# Lab Notes: A Nanobody Against a Paraburkholderia Response Regulator

The target is a response regulator transcription factor from Paraburkholderia, or possibly one domain of it. The binder is a nanobody, numbered here sequentially along its chain.

Target sequence: MKGGAVDFLIKPFDEDVLMRAVDAALARAHVLRKEAQGAAALQALYQSLTPREQELLPLLASGLSNKQAAAVLGITEYTVQVHRGHVMIKMQADSFATLVKKASKLQLERSSTTTFDV

Starting nanobody: QVQLQESGGGLVQAGGSLRVSCAASGRSIEFYIVAWFRQAPGKEREFLAAMNNSGITDYGDSVRGRFTISRDYAKNSVDLQLDGLRPEDTAVYYCAAVLHFIISRNPEEYTYWGQGTQVTVSS

Here is the predicted structure of the unmutated complex.
Amino acid sequence: MKGGAVDFLIKPFDEDVLMRAVDAALARAHVLRKEAQGAAALQALYQSLTPREQELLPLLASGLSNKQAAAVLGITEYTVQVHRGHVMIKMQADSFATLVKKASKLQLERSSTTTFDV
Amino acid sequence: QVQLQESGGGLVQAGGSLRVSCAASGRSIEFYIVAWFRQAPGKEREFLAAMNNSGITDYGDSVRGRFTISRDYAKNSVDLQLDGLRPEDTAVYYCAAVLHFIISRNPEEYTYWGQGTQVTVSS
């Protein structure tokens, strides 16, 4: 018990409540800043993809097989497999689940496609 | 190949509403970004609205709040509801599609185009 604080309106539990609220606010601010930095980094990864790799991304994120994606793009399954490998590396996705997570974040960002987005 | 066909254009009085539809054939446009543009005589094509394969939308500033884009999966179509029409909305309305992840307002980014449907708004 922090006895001196009781006599001034500052009670030990009031100080503890305030300190927990400050800690929660700081943790929240850190999370928000980290999320903003992550969104910018993810956009940069997407823009490092070639036009063909960018076309493949929506198909991969939708769960299409190499055969299905090849049919949509009008290319061979082997070519899709090569592009898929490049997309995984450039998007820094070590698994399909990670790629889907990153793709979902990109879509939620609703990226600008102004004249300089190409 | 994706083939796009617009329909639903016509003559309407100012303040009226119209619904234009973009039907796809050949291949499904499920994974495509579909956009609407318009072009009045002597003017450049103007971006109106687009929707990606996840339902995310973008609207041009001149039509935000008046036009609504929607997708009808049963008809394999993307529609544009035109509300609060004005004489300056008179134009040919074009549907366009591209296999891309991020929406673009630049018509040069779109691969497939319909032939257009005329919308005329009288005073």
């Amino acid at each position: 018990m922090k006895g001196g604080a009781v006599d001034f309106l500052i009670k030990p539990f009031d100080e503890d409540v305030l300190m927990r609220a400050v800690d929660a606010a700081l943790a929240r601010a850190h999370v928000l800043r980290k999320e903003a930095q992550g969104a910018a980094a993810l956009q940069a990864l997407y823009q490092s993809l070639t036009p063909r790799e960018q076309e493949l991304l929506p198909l991969l994120a939708s769960g299409l097989s190499n055969k299905q994606a090849a049919a949509v793009l009008g290319i061979t399954e082997y070519t899709v497999q090569v592009h898929r490998g490049h997309v995984m590396i450039k998007m820094q996705a070590d698994s399909f689940a990670t790629l889907v997570k990153k793709a979902s974040k990109l879509q939620l960002e609703r990226s600008s496609t102004t004249t300089f987005d190409v | 190949q994706v083939q796009l066909q617009e329909s639903g254009g016509g003559l309407v009085q100012a303040g009226g509403s119209l619904r234009v539809s973009c039907a796809a054939s050949g291949r499904s446009i499920e994974f495509y970004i579909v956009a609407w543009f318009r072009q009045a005589p002597g003017k450049e094509r103007e971006f109106l609205a687009a929707m990606n394969n996840s339902g995310i939308t973008d609207y041009g500033d001149s039509v935000r709040g008046r036009f609504t884009i929607s997708r009808d999966y049963a008809k394999n179509s993307v529609d544009l509801q035109l509300d609060g029409l004005r004489p300056e909305d008179t134009a040919v309305y074009y549907c366009a599609a591209v296999l891309h992840f991020i929406i673009s307002r630049n018509p040069e980014e779109y691969t497939y185009w319909g032939q257009g449907t005329q919308v005329t708004v009288s005073s």

The chemical problem was a mixed surface. Target residues Leu57, Pro58, Leu59 and Leu106 offer greasy contact, but Glu55, Gln107 and Arg110 sit among them and call for polar or charged partners. In the starting design, CDR3 residues Leu99, Phe101 and Ile102 covered the first group along with Tyr46. CDR1 placed Phe31 by Leu59, Ser62 and Leu64, while CDR2 reached Gln107 and Arg110.

Structures and binding outcomes alike are computed: a prediction model's scoring of the interface decided each call, and nothing was measured. Every candidate was built from the best design so far and compared with it.

## 1. Phe31→Tyr + Ile102→Leu

Binder Phe31, in CDR1, lay against target Leu59, Ser62 and Leu64. Ile102, in CDR3, touched only Tyr46. The double mutant is predicted to bind better and became the best design so far. Tyr31 kept all three of Phe31's contacts, while Leu102 added Leu106, Gln107 and Arg110 to Tyr46. The wider greasy contact at 102 may have helped, but the pair was not separated, so neither mutation can claim the gain.

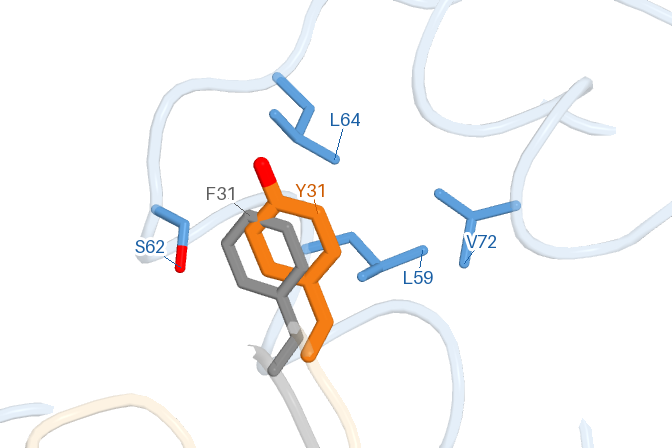
Phe31→Tyr near target Leu59, Ser62, Leu64 and Val72, with the old side chain gray, the new one orange and the target blue. Here and below, any dashes link polar atoms that lie close in one sampled model; the discussion ignores those that don't recur across predictions.

## 2. Phe101→Ile

Phe101, in CDR3, was packed among target Tyr46, Leu57, Pro58, Ala103, Leu106 and Gln107. Its replacement is predicted to bind better, and Ile101 was carried forward. Ile101 met the same six residues, and its backbone gained a hydrogen bond to Tyr46. In CDR2, Asn52, Asn53 and Ser54 all gained hydrogen bonds to Gln107, although Ile103 lost one to Arg110. A likely reason is that a smaller greasy side chain satisfies this site without the bulk of a ring.

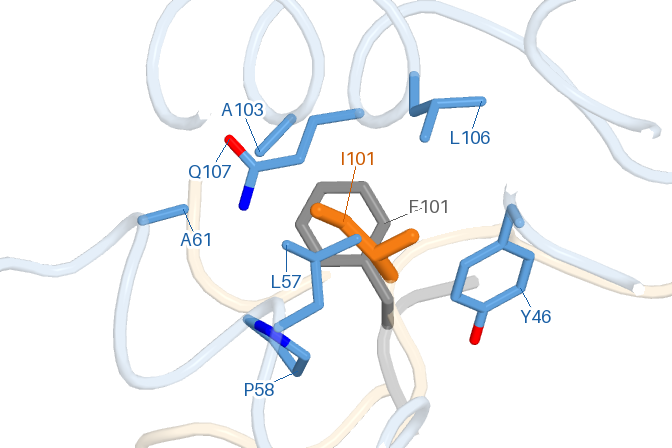
Phe101→Ile near target Tyr46, Leu57, Pro58, Ala61, Ala103, Leu106 and Gln107.

## 3. Asn53→Lys + Asp58→Asn

Both positions are in CDR2. Asn53 hydrogen-bonded to target Ser62 and Gln107, and Asp58 formed a salt bridge with Arg110. This candidate is predicted to bind worse, so the best design so far stood. Lys53 kept only a packing contact with Ser62, and Asn58 had no steady contact with the target. Neutral Asn cannot replace Asp's charge pairing with Arg110, which probably contributed, though the two mutations were not tested apart.

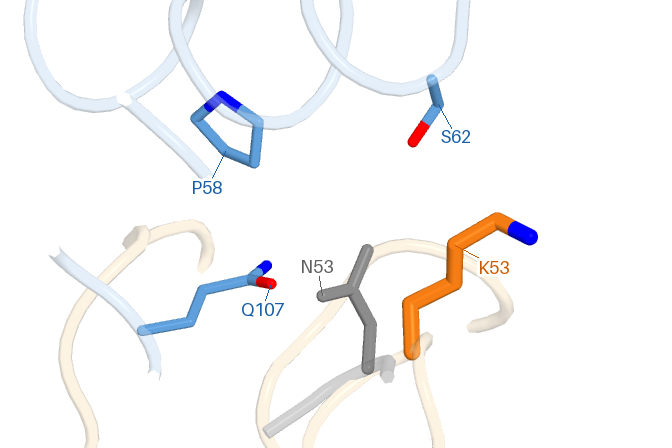
Asn53→Lys near target Pro58, Ser62 and Gln107.

## 4. Ile101→Gly

Ile101 still packed against Tyr46, Leu57, Pro58, Ala103, Leu106 and Gln107, with its backbone hydrogen-bonded to Tyr46. The Gly candidate is predicted to bind far worse and was dropped. The model did not settle on a dependable pose, so there are no new contacts to read. Gly has no side chain to pack and makes a loop more flexible, and either could be behind the loss.

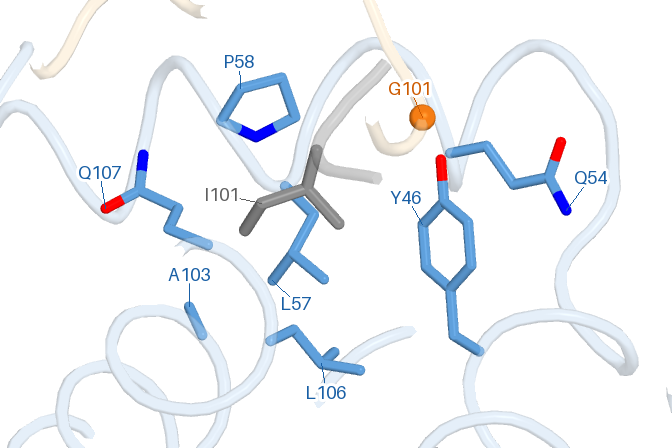
Ile101→Gly, laid onto the earlier design's pose, near target Tyr46, Gln54, Leu57, Pro58, Ala103, Leu106 and Gln107.

## 5. Asn106→His

Asn106, toward the end of CDR3, had no steady contact with the target. The His candidate is predicted to bind about equally well, and the best design so far was kept. His106 also found no steady partner, while Asp58 lost its packing on Arg110. A side chain that does not touch the target would be expected to matter little.

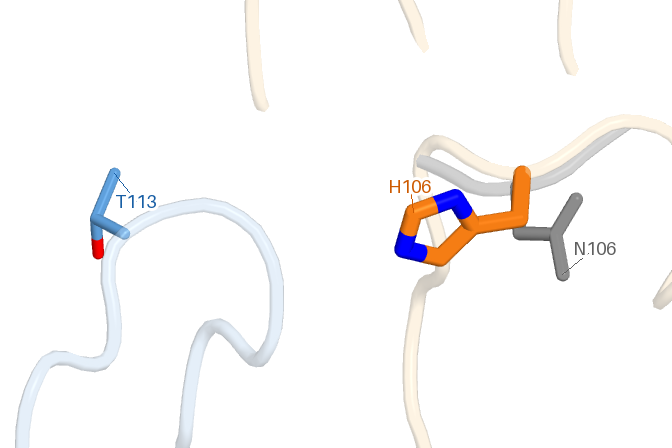
Asn106→His near target Thr113.

## 6. Ile103→Asn

Ile103, in CDR3, joined the target through a hydrogen bond between its own backbone and that of Ser111. With Asn there, the candidate is predicted to bind far worse, and it was not carried forward. No reliable pose emerged. The contacts do not explain the size of the drop, since Ile103's side chain had no listed target contact; swapping a greasy side chain for a polar one may have disturbed the loop itself.

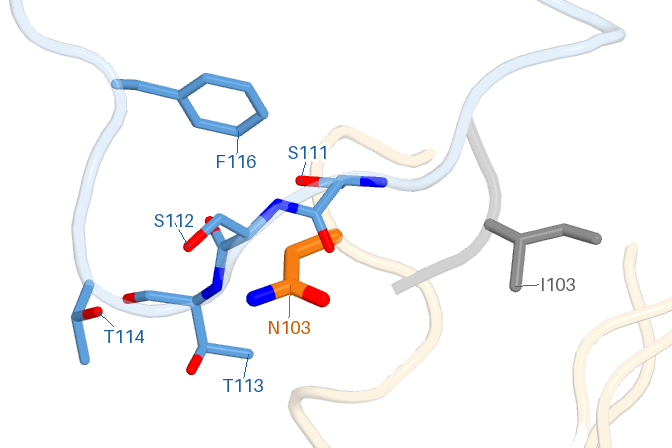
Ile103→Asn, laid onto the earlier design's pose, near target Ser111, Ser112, Thr113, Thr114 and Phe116.

## 7. Leu102→Phe

Leu102 packed on target Gln43, Tyr46, Leu106 and Glu109. Phe102 is predicted to make no real difference to binding, so the best design so far remained in place. The ring kept Tyr46 and Leu106 but gave up Gln43 and Glu109, and the three CDR2 hydrogen bonds to Gln107 disappeared. The contacts alone would have suggested a loss, and they do not explain the tie.

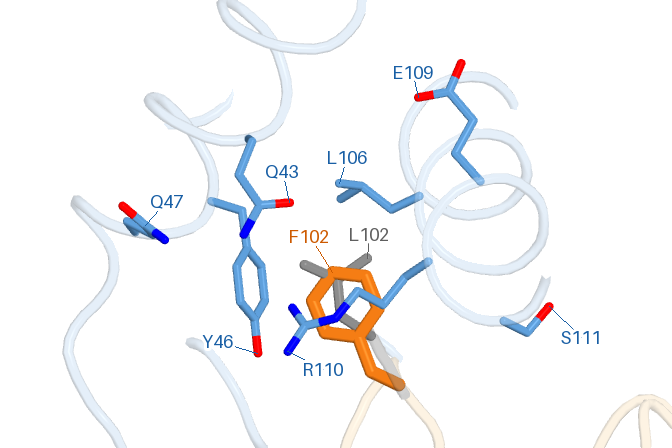
Leu102→Phe near target Gln43, Tyr46, Gln47, Leu106, Glu109, Arg110 and Ser111.

## 8. Asn53→Tyr + Leu99→Arg

Asn53 hydrogen-bonded to Ser62 and Gln107, while Leu99, at the start of the CDR3 contacts, packed on Glu55, Pro58 and Leu59. Together the changes are predicted to bind far worse, and neither was kept. The model gave no trustworthy pose. A charged Arg is probably a poor substitute for Leu beside greasy Pro58 and Leu59, but the Tyr mutation may share the blame.

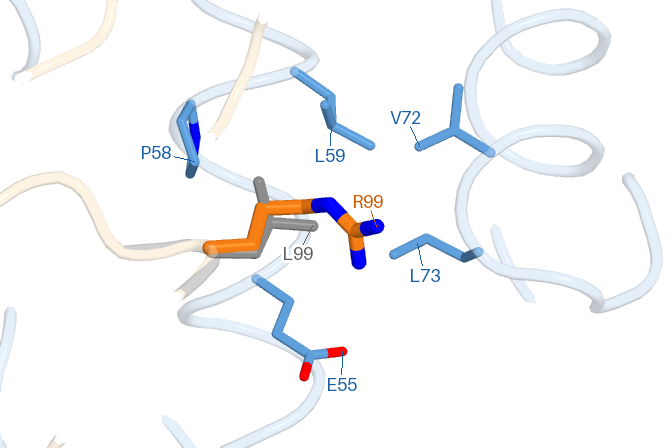
Leu99→Arg near target Glu55, Pro58, Leu59, Val72 and Leu73.

## 9. Leu99→Val + Asn106→Val

Leu99 packed on Glu55, Pro58 and Leu59; Asn106 had no steady target contact. This pair is predicted to bind far worse, leaving the best design so far unchanged. Val99 kept Glu55 and Leu59, lost Pro58 and picked up Leu73, while Val106 remained without a partner. Asn52 lost its hydrogen bond to the backbone of Gln107, though Arg27, Tyr32 and Ile56 gained packing contacts. Val's smaller size may fill the site at 99 less well, but that hardly accounts for so large a drop.

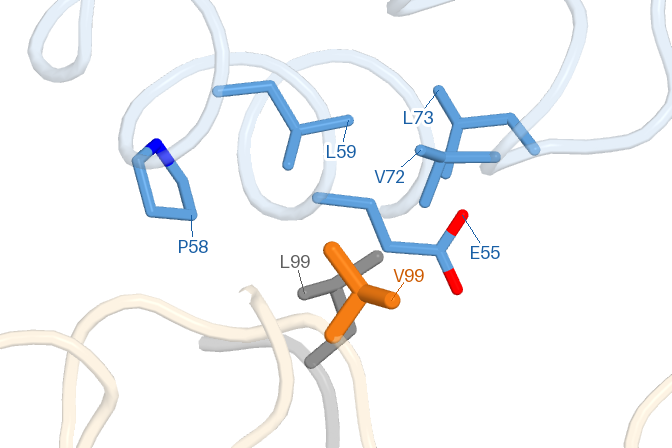
Leu99→Val near target Glu55, Pro58, Leu59, Val72 and Leu73.

## 10. Ile101→Tyr

Ile101 held its six packing contacts and its backbone hydrogen bond to Tyr46. The Tyr candidate is predicted to bind worse and was set aside. Tyr101 gained Ala61 and a hydrogen bond to Ser104, but lost Tyr46 and Leu106. The CDR2 hydrogen bonds to Gln107 went too. As with the original Phe, an aromatic ring may simply be too bulky here.

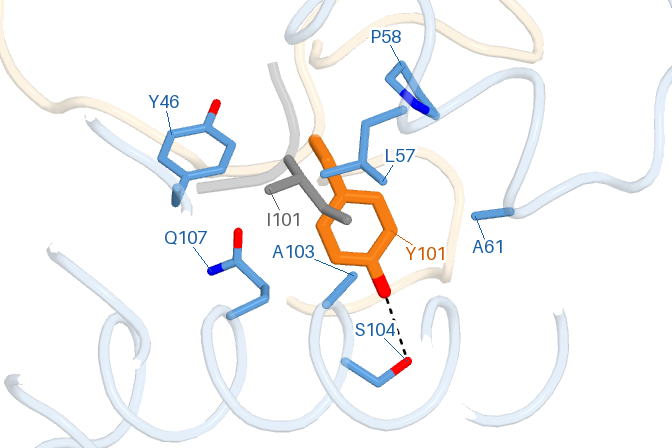
Ile101→Tyr near target Tyr46, Leu57, Pro58, Ala61, Ala103, Ser104 and Gln107.

## 11. Leu99→Phe + Ser104→Leu

Leu99 packed on Glu55, Pro58 and Leu59, and Ser104, also in CDR3, only grazed Ser111. The double mutant is predicted to bind far worse, so it went no further. Its pose was too uncertain to yield contacts. Both replacements are larger than the originals, and crowding is a possible cause, but the candidate cannot say at which position.

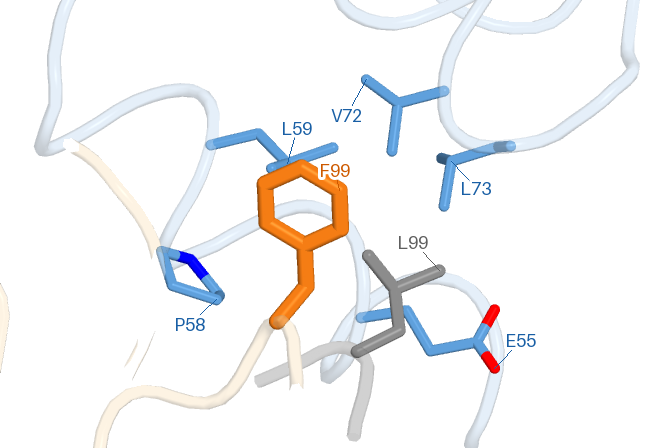
Leu99→Phe near target Glu55, Pro58, Leu59, Val72 and Leu73.

## 12. Ile101→Ser

Ile101 had the same packing contacts and backbone hydrogen bond as before. Ser101 is predicted to bind about as well, and the best design so far was retained. Ser kept the backbone bond to Tyr46 but packed only on Tyr46 and Leu106. Nearby, His100 gained contacts with Tyr46 and Gln54, which may have offset part of the lost greasy contact.

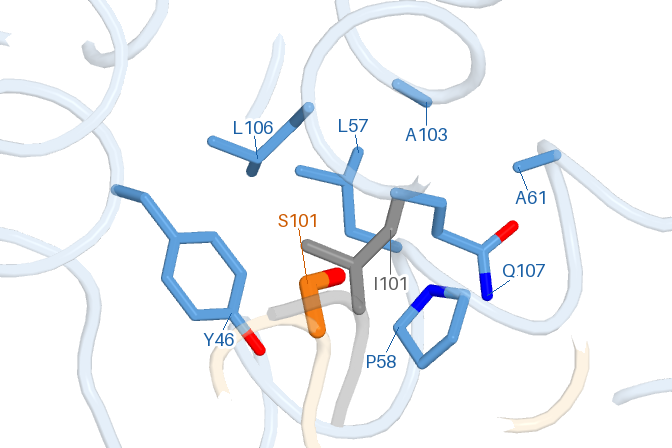
Ile101→Ser near target Tyr46, Leu57, Pro58, Ala61, Ala103, Leu106 and Gln107.

## 13. His100→Arg

His100, in CDR3, made only passing contact with target Tyr46, Gln54 and Pro58. The Arg candidate is predicted to bind better and became the best design so far. Arg100 formed a salt bridge with Glu55 and both hydrogen-bonded to and packed on Gln54. Pairing a positive side chain with the target's negative Glu55 is the likely reason.

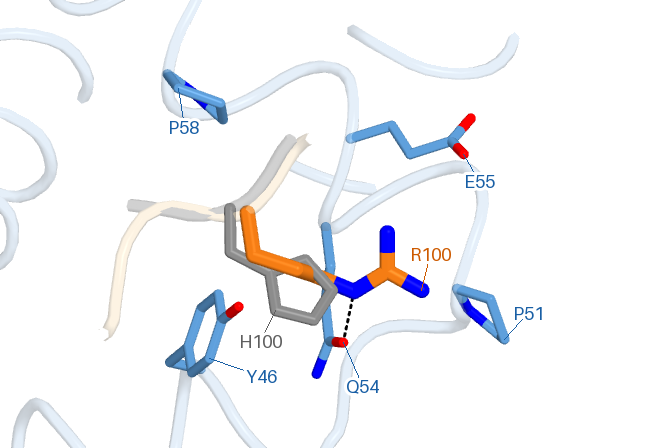
His100→Arg near target Tyr46, Pro51, Gln54, Glu55 and Pro58.

## 14. Leu99→Ile + Leu102→Phe

Leu99 packed on Glu55, Pro58 and Leu59, and Leu102 on Gln43, Tyr46 and Leu106. This combination is predicted to bind worse, and neither mutation was carried forward. Ile99 lost Pro58, while Phe102 kept its neighbors and added Glu109. Asn52 and Asn53 lost their hydrogen bonds to Gln107. Phe102 alone had made little difference earlier, which points toward Ile99, but that test was done before Arg100 was present.

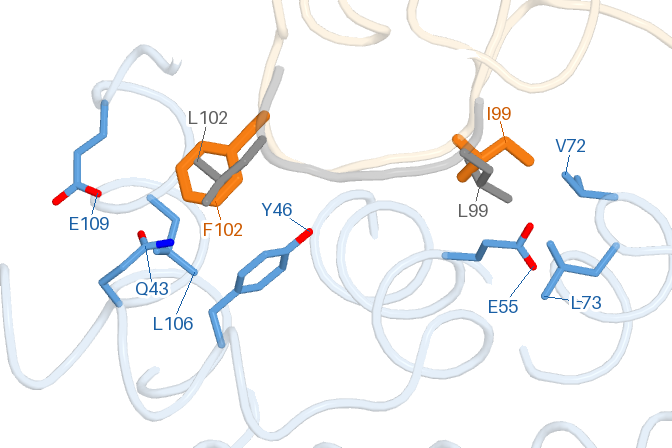
Leu99→Ile and Leu102→Phe near target Gln43, Tyr46, Glu55, Val72, Leu73, Leu106 and Glu109.

## 15. Leu102→Ile

Leu102 packed on Gln43, Tyr46 and Leu106. Returning this position to its original Ile is predicted to bind better, and the change was kept. Ile102 exchanged Gln43 for Glu109 and Arg110, and Ile56 gained Gln107, at the cost of the Asn52 and Asn53 hydrogen bonds to Gln107. The two side chains are equally greasy and differ only in shape, so the reason is probably a matter of fit. The result also leaves open how much Leu102 contributed to the first candidate.

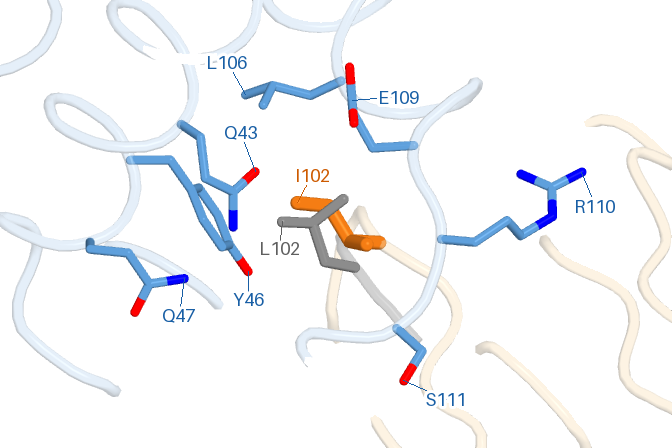
Leu102→Ile near target Gln43, Tyr46, Gln47, Leu106, Glu109, Arg110 and Ser111.

## 16. Tyr31→Lys + Arg100→Val

Tyr31 packed on Leu59, Ser62, Leu64 and Val72, while Arg100 held Gln54 and its salt bridge to Glu55. The pair is predicted to bind far worse, and the best design so far stood. No dependable pose was found. Lys would put a charge among greasy residues, and Val cannot pair with Glu55; either or both could be responsible.

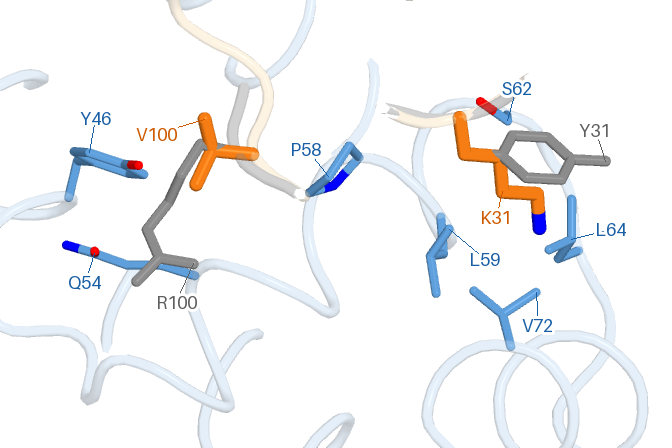
Tyr31→Lys and Arg100→Val, laid onto the earlier design's pose, near target Tyr46, Gln54, Pro58, Leu59, Ser62, Leu64 and Val72.

## 17. Ile101→Leu

Ile101 packed on Tyr46, Leu57, Pro58, Ala103, Leu106 and Gln107. Leu101 is predicted to bind about the same, so Ile was kept. Leu met all six residues, and the only listed loss was Ile102's contact with Glu109. Two greasy side chains of equal size would be expected to behave alike here.

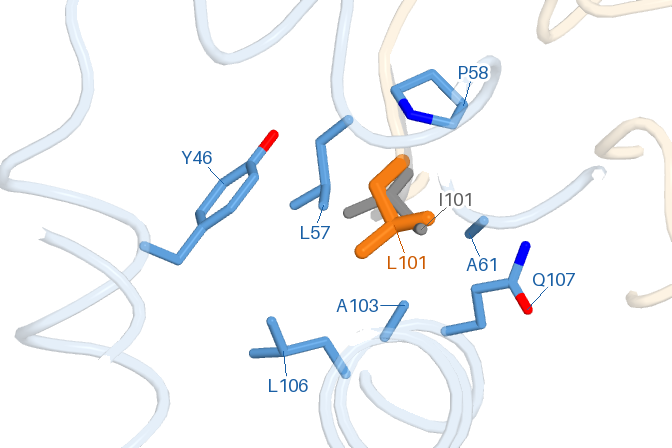
Ile101→Leu near target Tyr46, Leu57, Pro58, Ala61, Ala103, Leu106 and Gln107.

## 18. Leu99→Ile + Arg105→Val

Leu99 packed on Glu55, Pro58 and Leu59, and Arg105, late in CDR3, on Ser111. This candidate is predicted to bind worse and was not adopted. Ile99 again lost Pro58, Val105 had no steady target contact, and Asn53 lost its hydrogen bond to Ser62. The lost packing at both positions may have contributed, and their shares cannot be separated.

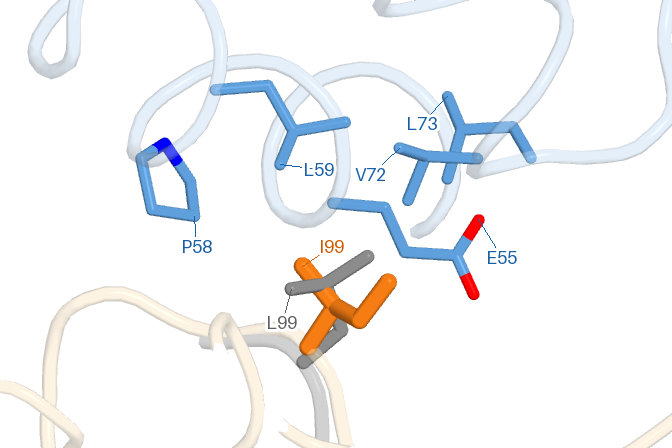
Leu99→Ile near target Glu55, Pro58, Leu59, Val72 and Leu73.

## The best design overall

The best design overall was the one reached with Leu102→Ile. It differs from the start by Phe31→Tyr, His100→Arg and Phe101→Ile, and is predicted to bind far better.

Final sequence: QVQLQESGGGLVQAGGSLRVSCAASGRSIEYYIVAWFRQAPGKEREFLAAMNNSGITDYGDSVRGRFTISRDYAKNSVDLQLDGLRPEDTAVYYCAAVLRIIISRNPEEYTYWGQGTQVTVSS

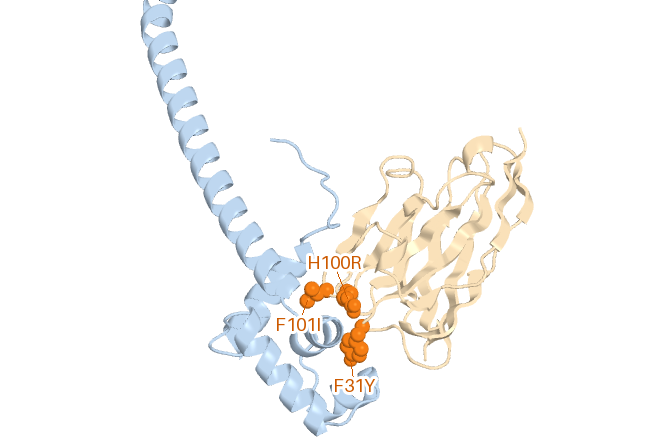
The whole final complex, target pale blue and binder pale orange, with side chains that differ from the start shown as orange spheres.

## What this target wants from a binder

The predictions favor a CDR3 that combines greasy packing with one well-placed positive charge. At 100, Arg suits Glu55 and Gln54, and its gain over His is among the clearest because it was tested alone. At 101, a modest side chain is enough: Ile, Leu and Ser came out about level, Phe and Tyr did less well, and Gly is the one to avoid.

Position 102 favors a greasy side chain against Tyr46 and Leu106, with Ile ahead of Leu in the later background. Position 99 appears to want Leu beside Pro58 and Leu59. Every candidate that replaced it is predicted to be worse, but each carried a second mutation. Ile103 is best left alone, since Asn there is predicted to be very costly, for reasons the contacts do not show.

In CDR1, Tyr31 suits the patch around Leu59 and Leu64, though its benefit over Phe was never isolated, nor was the harm from Lys. In CDR2, keeping Asn53 and Asp58 is the cautious choice: Asn53 can reach Ser62, and Asp58 lies by positive Arg110. Hydrogen bonds to Gln107 look less decisive, because they came and went without tracking the predicted outcome.